The target is an HTH asnC-type domain-containing protein from Pseudomonadota.

Target sequence: MAFELDNYDRKIIALLQSNARISYTEIGRQVHLTAPAVTERVRRLEEAEVITGYQTRVNLRALGYSFEAFINIVVDSHAALDAWAAAHAEVLALHATTGNHCALMHIGVTSPEHLQNVLMSLGKLGKTSTSMVLSSQFENRPRCHGDQLPKSS

Starting minibinder sequence: GNEILDFLIEFVELLAKRYGDDEFQEALDEIYQVLQQLNEDADDDDDFPGLSFHIESDPDDIEISLEYDDDDDGDDDYRKLKAKITIQQ

In silico complex, binder last:
């Protein structure tokens, strides 16, 4: 066994997911550890890649992306698709998928003209099928490891 | 108006301006009329259960399809409209 999470680790992760700017002193007060003990646990979680990074959440609408779309794509060249995606900041995510399509792309959209331009450009790489996001029920859901795993009796 | 329906209506208008084929424009006009009716009936917060708007494209073809719940007779019937054009060299 390479690495196992204990209850302190899970609580630390939950607190950091809620507020990544929380101080280690405050974490320690809430989970009943000293600040040095919290520091050491966070270091181990980072080294083990349980914590893979920290990011700022941004309102996409404030950046001009008032709409979002998911595009299913069938391409001959995944390398060409990867290069296209790397060149287009509106691409929020790109996944290679099983099924009837080779990839799934999530994009931010500023206007109908922007969408038309994206689809014309992607159409040179392959066949696309696009769905606009009507609403988002939730995103970036915090996770408590262990609560989400299948149980083994 | 509803923001996403305004977007879809404008997108349909852009396609109609870009492609001058009479059959394609007639099919798009039917989709446009349904989108406008939905927009007149919509609240700002409406999430449109049963609405589906799809754009399928490749270098040779563009197809728009709209599926929606036509609940005026209580049969829970869904309607489907399509507009397709083959792009010629």

Every structure and effect on binding described here is computed rather than measured.

What's the effect of the binder changes Glu10Pro + Phe11Trp on binding?

Result: Negative, and strongly so, in the prediction. In the starting design, both residues rest on the target's Pro112, and Phe11 also meets its Leu115 and Gln116. This candidate cannot be placed reliably, perhaps because proline disrupts the binder's first helix. The start remains the best design so far.

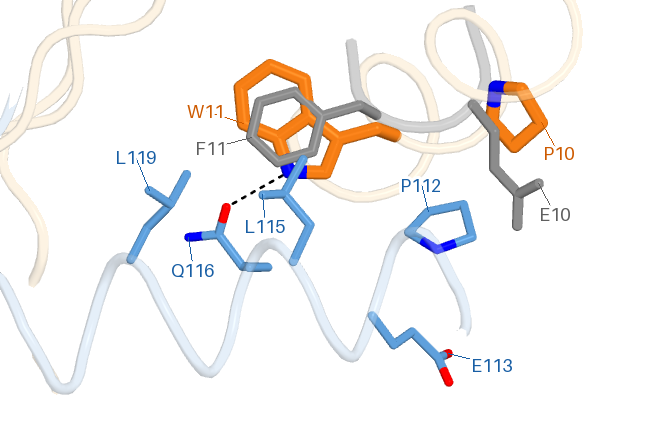
Glu10Pro + Phe11Trp near target Pro112, Leu115 and Gln116, with old side chains gray, new ones orange and target residues blue. Throughout, dashed lines are the polar contacts of just the one model drawn; the discussion ignores those that don't recur across predictions.

After Glu10Arg + His54Val, does the binder bind more or less avidly?

Result: More avidly, the prediction suggests. Glu10 sits near the target's like-charged Glu113, whereas Arg10 forms a salt bridge with it. Val54 gives up a hydrogen bond to target Ser131, so the charge reversal is the likelier benefit, though it is not tested alone. Both changes carry forward into the best design so far, which each candidate starts from and is compared with until one beats it.

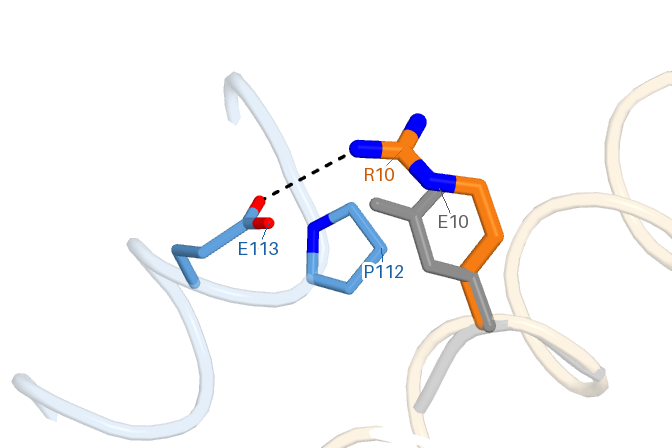
Glu10Arg beside target Pro112 and Glu113.

Does Glu3Val + Leu14Lys + Val54Ile + Asp58Tyr favour binding or disfavour it?

Result: Neither, as modelled. Lys14 gains a salt bridge to target Glu113, but binder Arg10 loses its own, and Val3 cannot keep the one to target Arg61. New packing by binder Leu8 and Leu51 may offset the losses.

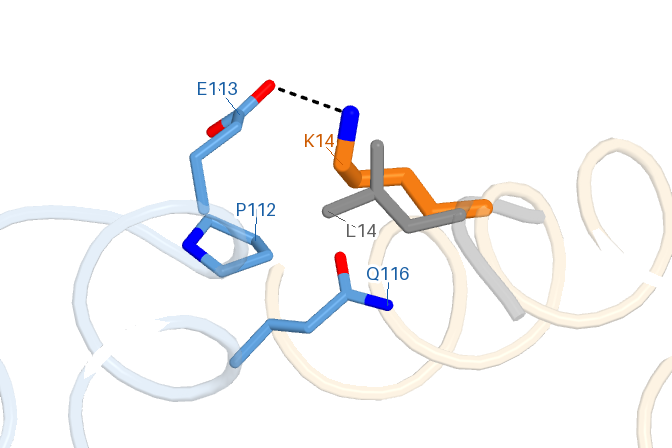
Leu14Lys near target Pro112, Glu113 and Gln116.

What's the effect of Tyr19Phe + Ser57Gln on binding?

Result: Neutral, by prediction. Gln57 keeps the backbone pairing with target Thr128 and reaches its Leu119, without evident benefit. Neither ring at binder loop position 19 makes lasting contact with the target.

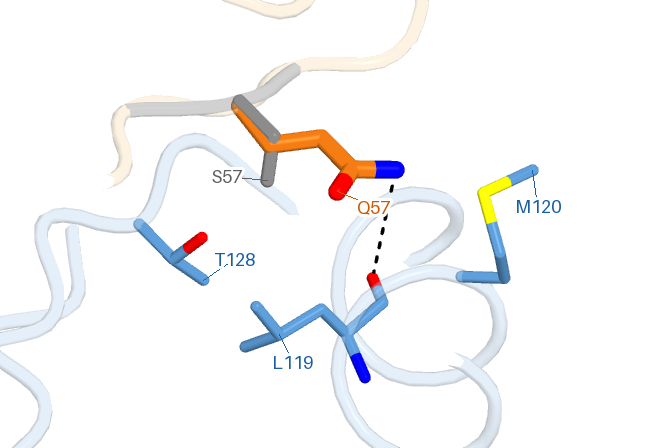
Ser57Gln near target Leu119, Met120 and Thr128.

After Glu56Gln + Pro59Tyr, is binding more or less avid?

Result: Apparently neither; computed binding looks unchanged. Gln56 lies against target Ser129 just as glutamate does. Unlike proline, Tyr59 makes a backbone hydrogen bond with target Gly123 and leans on its Lys124, yet these additions bring no clear gain.

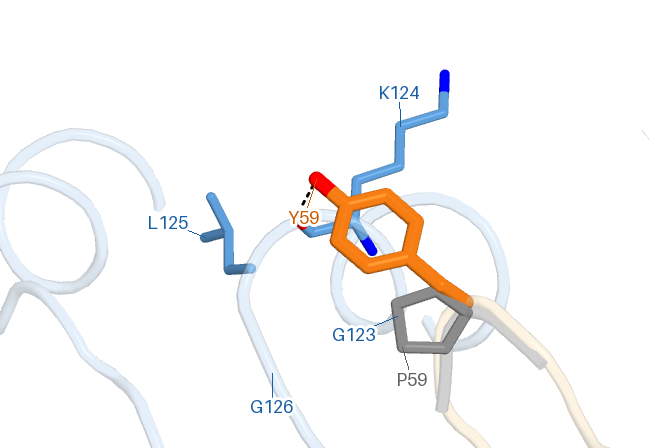
Pro59Tyr beside target Gly123 and Lys124.

Does Arg10Gln + Leu14Val + Asp47Ala + Phe48Ala favour binding or disfavour it?

Result: Disfavours it, in the model. Uncharged Gln10 still touches target Pro112 but loses the salt bridge to Glu113, a plausible cause. Val14 adds contact with target Gln116, while in the binder's loop Ala47 settles against target Leu134 and Ala48 no longer grazes it.

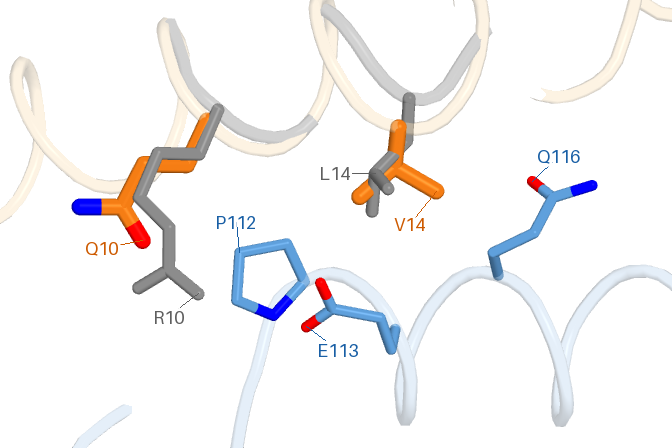
Arg10Gln + Leu14Val near target Pro112, Glu113 and Gln116.

How does Leu15Gly + Ile55Lys affect binding?

Result: Negatively, by a large predicted margin. Ile55 normally sits against target Leu119 and pairs with the backbone of its Thr130, while Leu15 only brushes target Gln116. No dependable bound arrangement emerges: glycine may loosen the helix, and lysine may bring charge into a nonpolar patch.

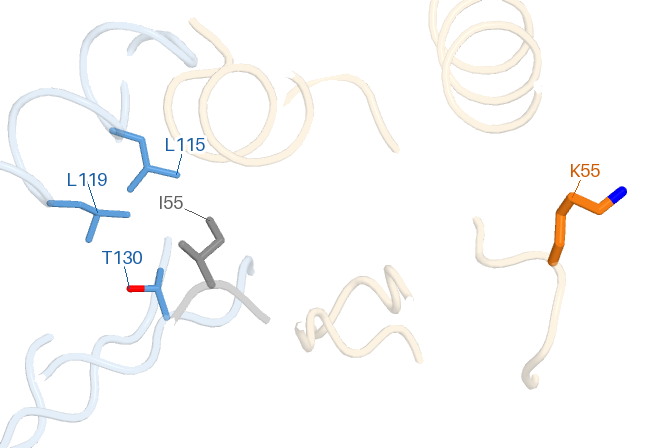
Ile55Lys, overlaid on the earlier design's pose, near target Leu115, Leu119 and Thr130.

After Arg10Ser + Phe11Leu + Leu14Phe + Pro59Gly, does the binder hold on more or less avidly?

Result: Less avidly, as computed. Ser10 loses the salt bridge to target Glu113, and the smaller Leu11 no longer reaches target Leu115 or Gln116. Phe14 picks up Gln116, apparently too little compensation, and Gly59 stays peripheral.

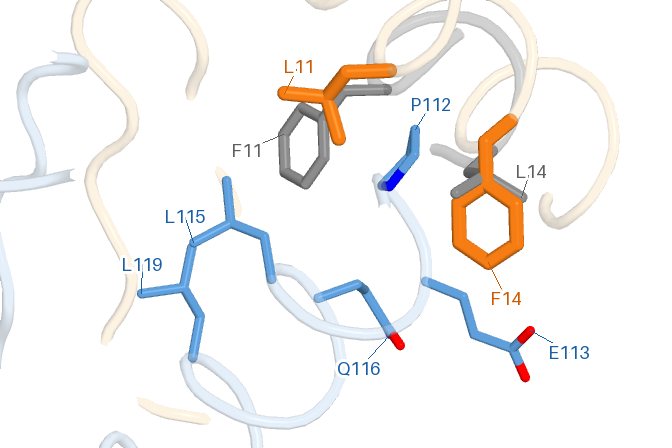
Phe11Leu + Leu14Phe near target Pro112, Leu115 and Gln116.

Does Arg10Lys + Phe11Trp + Ile55Arg + Asp58Ser favour binding or disfavour it?

Result: Disfavours it, the prediction says. Trp11 extends to target Leu119, Thr130 and Met132, and both it and Arg55 hydrogen-bond to target Gln116. However, Lys10 fails to keep the salt bridge despite its charge, and Arg55 puts a charge beside the target's nonpolar Leu119. These costs may outweigh the added contacts.

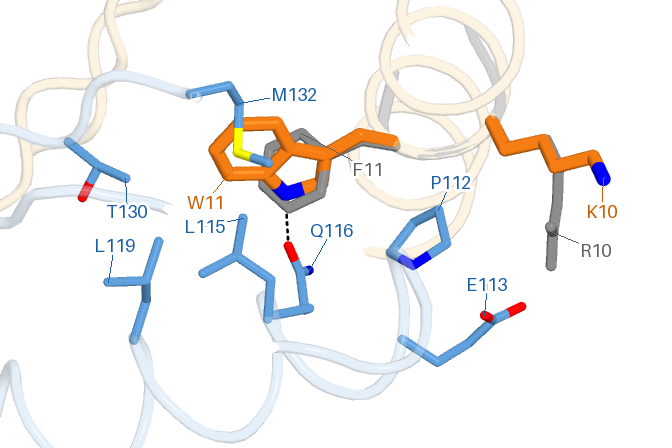
Arg10Lys + Phe11Trp near target Glu113, Leu115, Gln116 and Met132.

What's the effect of Glu3Tyr + Phe7Ile + Leu51Trp + Asp58Trp on binding?

Result: Strongly negative, as modelled. Phe7 nestles among the target's Phe67, Val109, Ser111, Pro112, Leu115 and Met132, of which Ile7 reaches only Phe67. Vacating this pocket probably matters, although the salt bridges to target Arg61 and Glu113 also disappear.

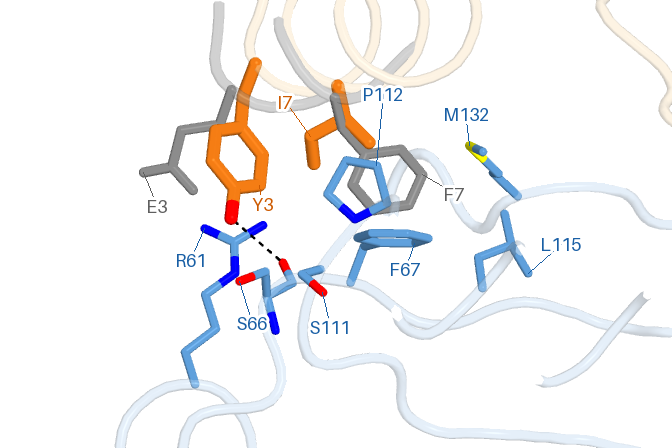
Glu3Tyr + Phe7Ile near target Arg61, Phe67, Pro112 and Met132.

After Ile4Phe + Arg10Glu + Phe11Leu + Ser57Asp, is binding more or less avid?

Result: Far less avid, by prediction. Glu10 again faces the negative charge of target Glu113, and Leu11 loses target Leu115 and Gln116; both are likely costs. Phe4 touches the same residues as isoleucine, and Asp57 preserves the backbone pairing with target Thr128.

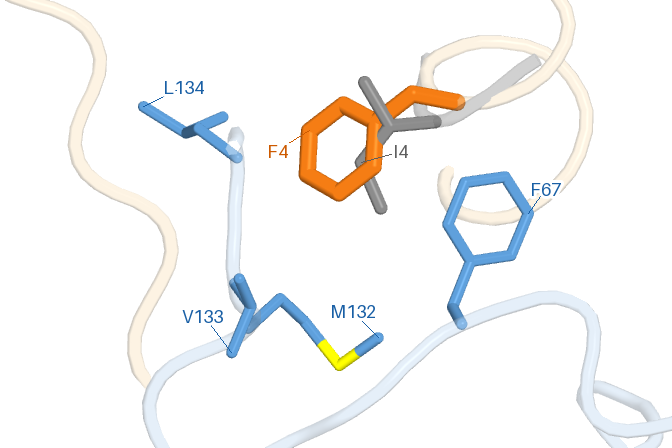
Ile4Phe near target Phe67, Met132 and Leu134.

Does Phe7Trp + Glu56Arg favour binding or disfavour it?

Result: Disfavours it heavily, in the model. Trp7 retains the pocket contacts and adds a hydrogen bond to target Ser66, while Arg56 stays on target Ser129. Binder Ile4 loses target Met132, possibly through crowding by the larger ring, but the contacts do not readily explain so large a drop.

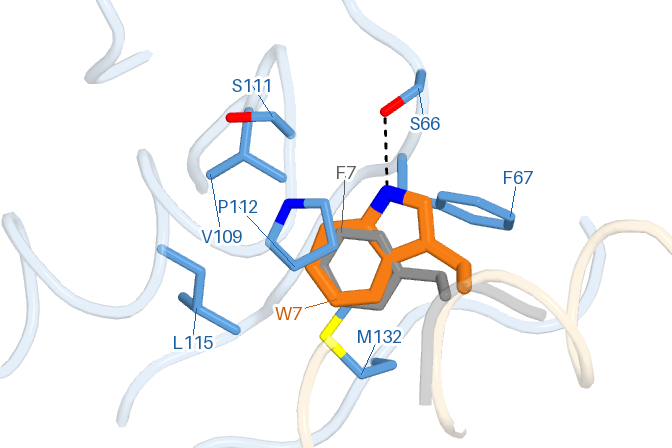
Phe7Trp among target Ser66, Phe67, Leu115 and Met132.

What's the effect of Phe7Tyr + Ile55His?

Result: Negative, with a large computed loss. Tyr7 loses target Val109, Leu115 and Met132, suggesting that its hydroxyl suits the nonpolar pocket poorly. His55 keeps isoleucine's contacts, though its polarity may also cost something.

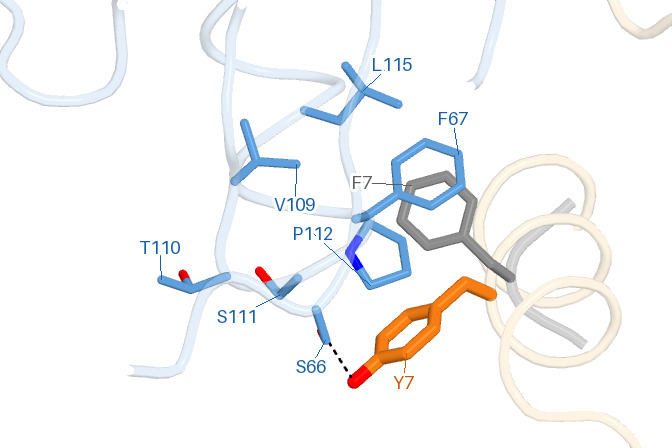
Phe7Tyr near target Phe67, Val109 and Leu115.

After Leu8Gln + Arg10His, does the binder bind more or less avidly?

Result: Less avidly, the model suggests. His10 offers target Glu113 a hydrogen bond in place of a salt bridge, probably a weaker attraction. Polar Gln8 gives up a faint contact with target Met132, which binder Ile4 also loses.

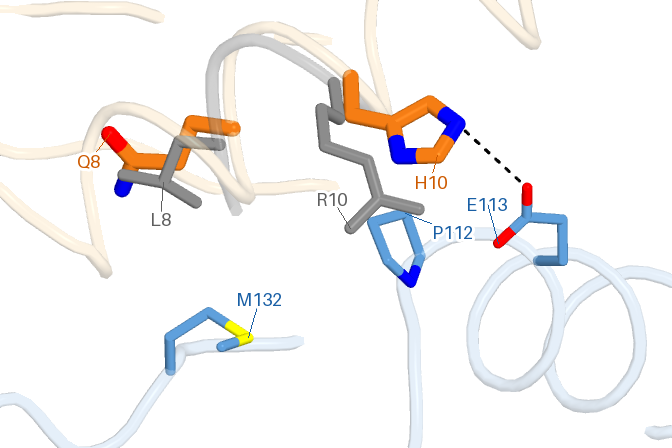
Leu8Gln + Arg10His near target Pro112, Glu113 and Met132.

Does Glu3Ala + Phe7Tyr favour binding or disfavour it?

Result: Disfavours it greatly, as predicted by the model. Ala3 forfeits the salt bridge to target Arg61, and Tyr7 again misses target Val109, Leu115 and Met132. Tyrosine has now fared badly with different partners, strengthening the suspicion against it.

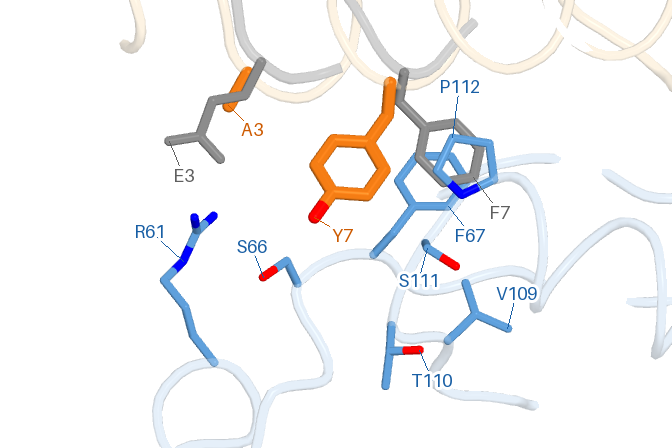
Glu3Ala + Phe7Tyr near target Arg61, Phe67 and Val109.

What's the effect of Ile4Val + Leu8Met + Asp47Asn + Ile55Phe on binding?

Result: Negative, as computed. The shorter Val4 loses target Met132 while Met8 gains it, and Asn47 and Phe55 keep their predecessors' contacts. The isoleucines may simply fit better, but the contacts identify no clear cause.

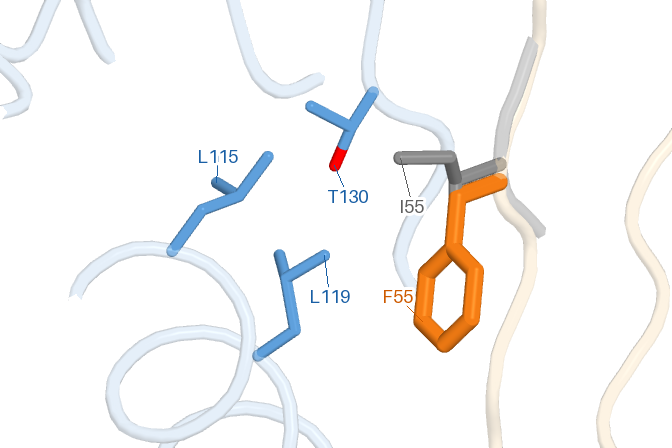
Ile55Phe near target Leu115, Leu119 and Thr130.

After Asn2Ser + Asp41Asn + Ser57Gln + Asp58Asn, is binding more or less avid?

Result: More avid, in the prediction. Gln57 reaches target Leu119 and Met120 while staying paired with Thr128, and Asn58 remains against target Lys127. Binder positions 2 and 41 make no sustained contact. Because Ser57Gln brings no gain alongside Tyr19Phe, it cannot take sole credit; the Met120 contact or the reduced negative charge may help. All four changes carry forward.

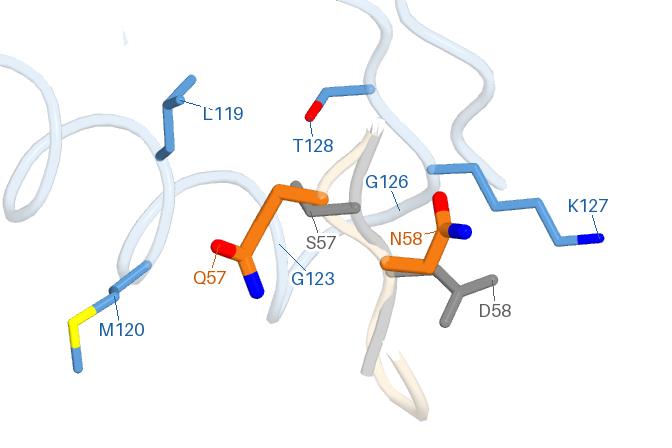
Ser57Gln + Asp58Asn near target Leu119, Met120, Lys127 and Thr128.

Does Leu8Phe + Leu15Tyr favour binding or disfavour it?

Result: Neither, it seems from the model. Phe8 lies against target Met132 and Leu134, and Tyr15 against target Gln116, where the leucines make only glancing contact. Binder Arg18 loses target Met120, perhaps cancelling any gain. These changes are not kept.

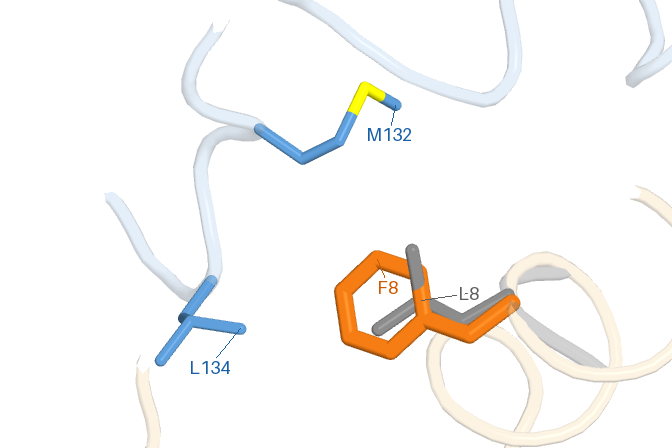
Leu8Phe beside target Met132 and Leu134.

The best design overall carries Asn2Ser + Glu10Arg + Asp41Asn + His54Val + Ser57Gln + Asp58Asn. It is predicted to bind far better than the start, with a confidently modelled interface.

Final sequence: GSEILDFLIRFVELLAKRYGDDEFQEALDEIYQVLQQLNENADDDDDFPGLSFVIEQNPDDIEISLEYDDDDDGDDDYRKLKAKITIQQ

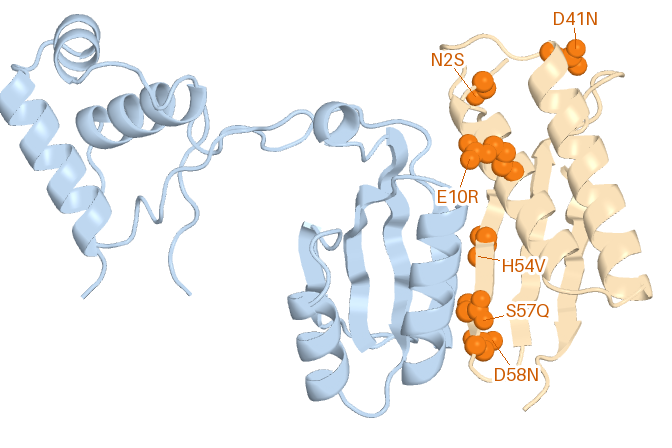
The final complex, with the target pale blue, the binder pale orange and side chains that differ from the start as orange spheres.

The predictions favour a binder that lays a helix across the target's nonpolar surface and pairs a strand with its Thr128 to Thr130. On the helix, they favour Phe7 in the pocket lined by target Phe67, Val109, Leu115 and Met132, flanked by nonpolar Ile4 and aromatic Phe11. Complementary charges complete this face, with binder Arg10 opposite target Glu113 and, less certainly, binder Glu3 opposite target Arg61. On the binder's strand, they favour nonpolar Ile55 against target Leu119, with the neutral amides Gln57 and Asn58 following it.

Because changes come in groups, the cautions are inferences. The predictions argue against proline or glycine within the binder's first helix, a smaller, larger or more polar residue at 7, an acidic or neutral one at 10, leucine at 11, and charged or aromatic residues at 55. Extra contacts at the rim do not by themselves improve predicted binding.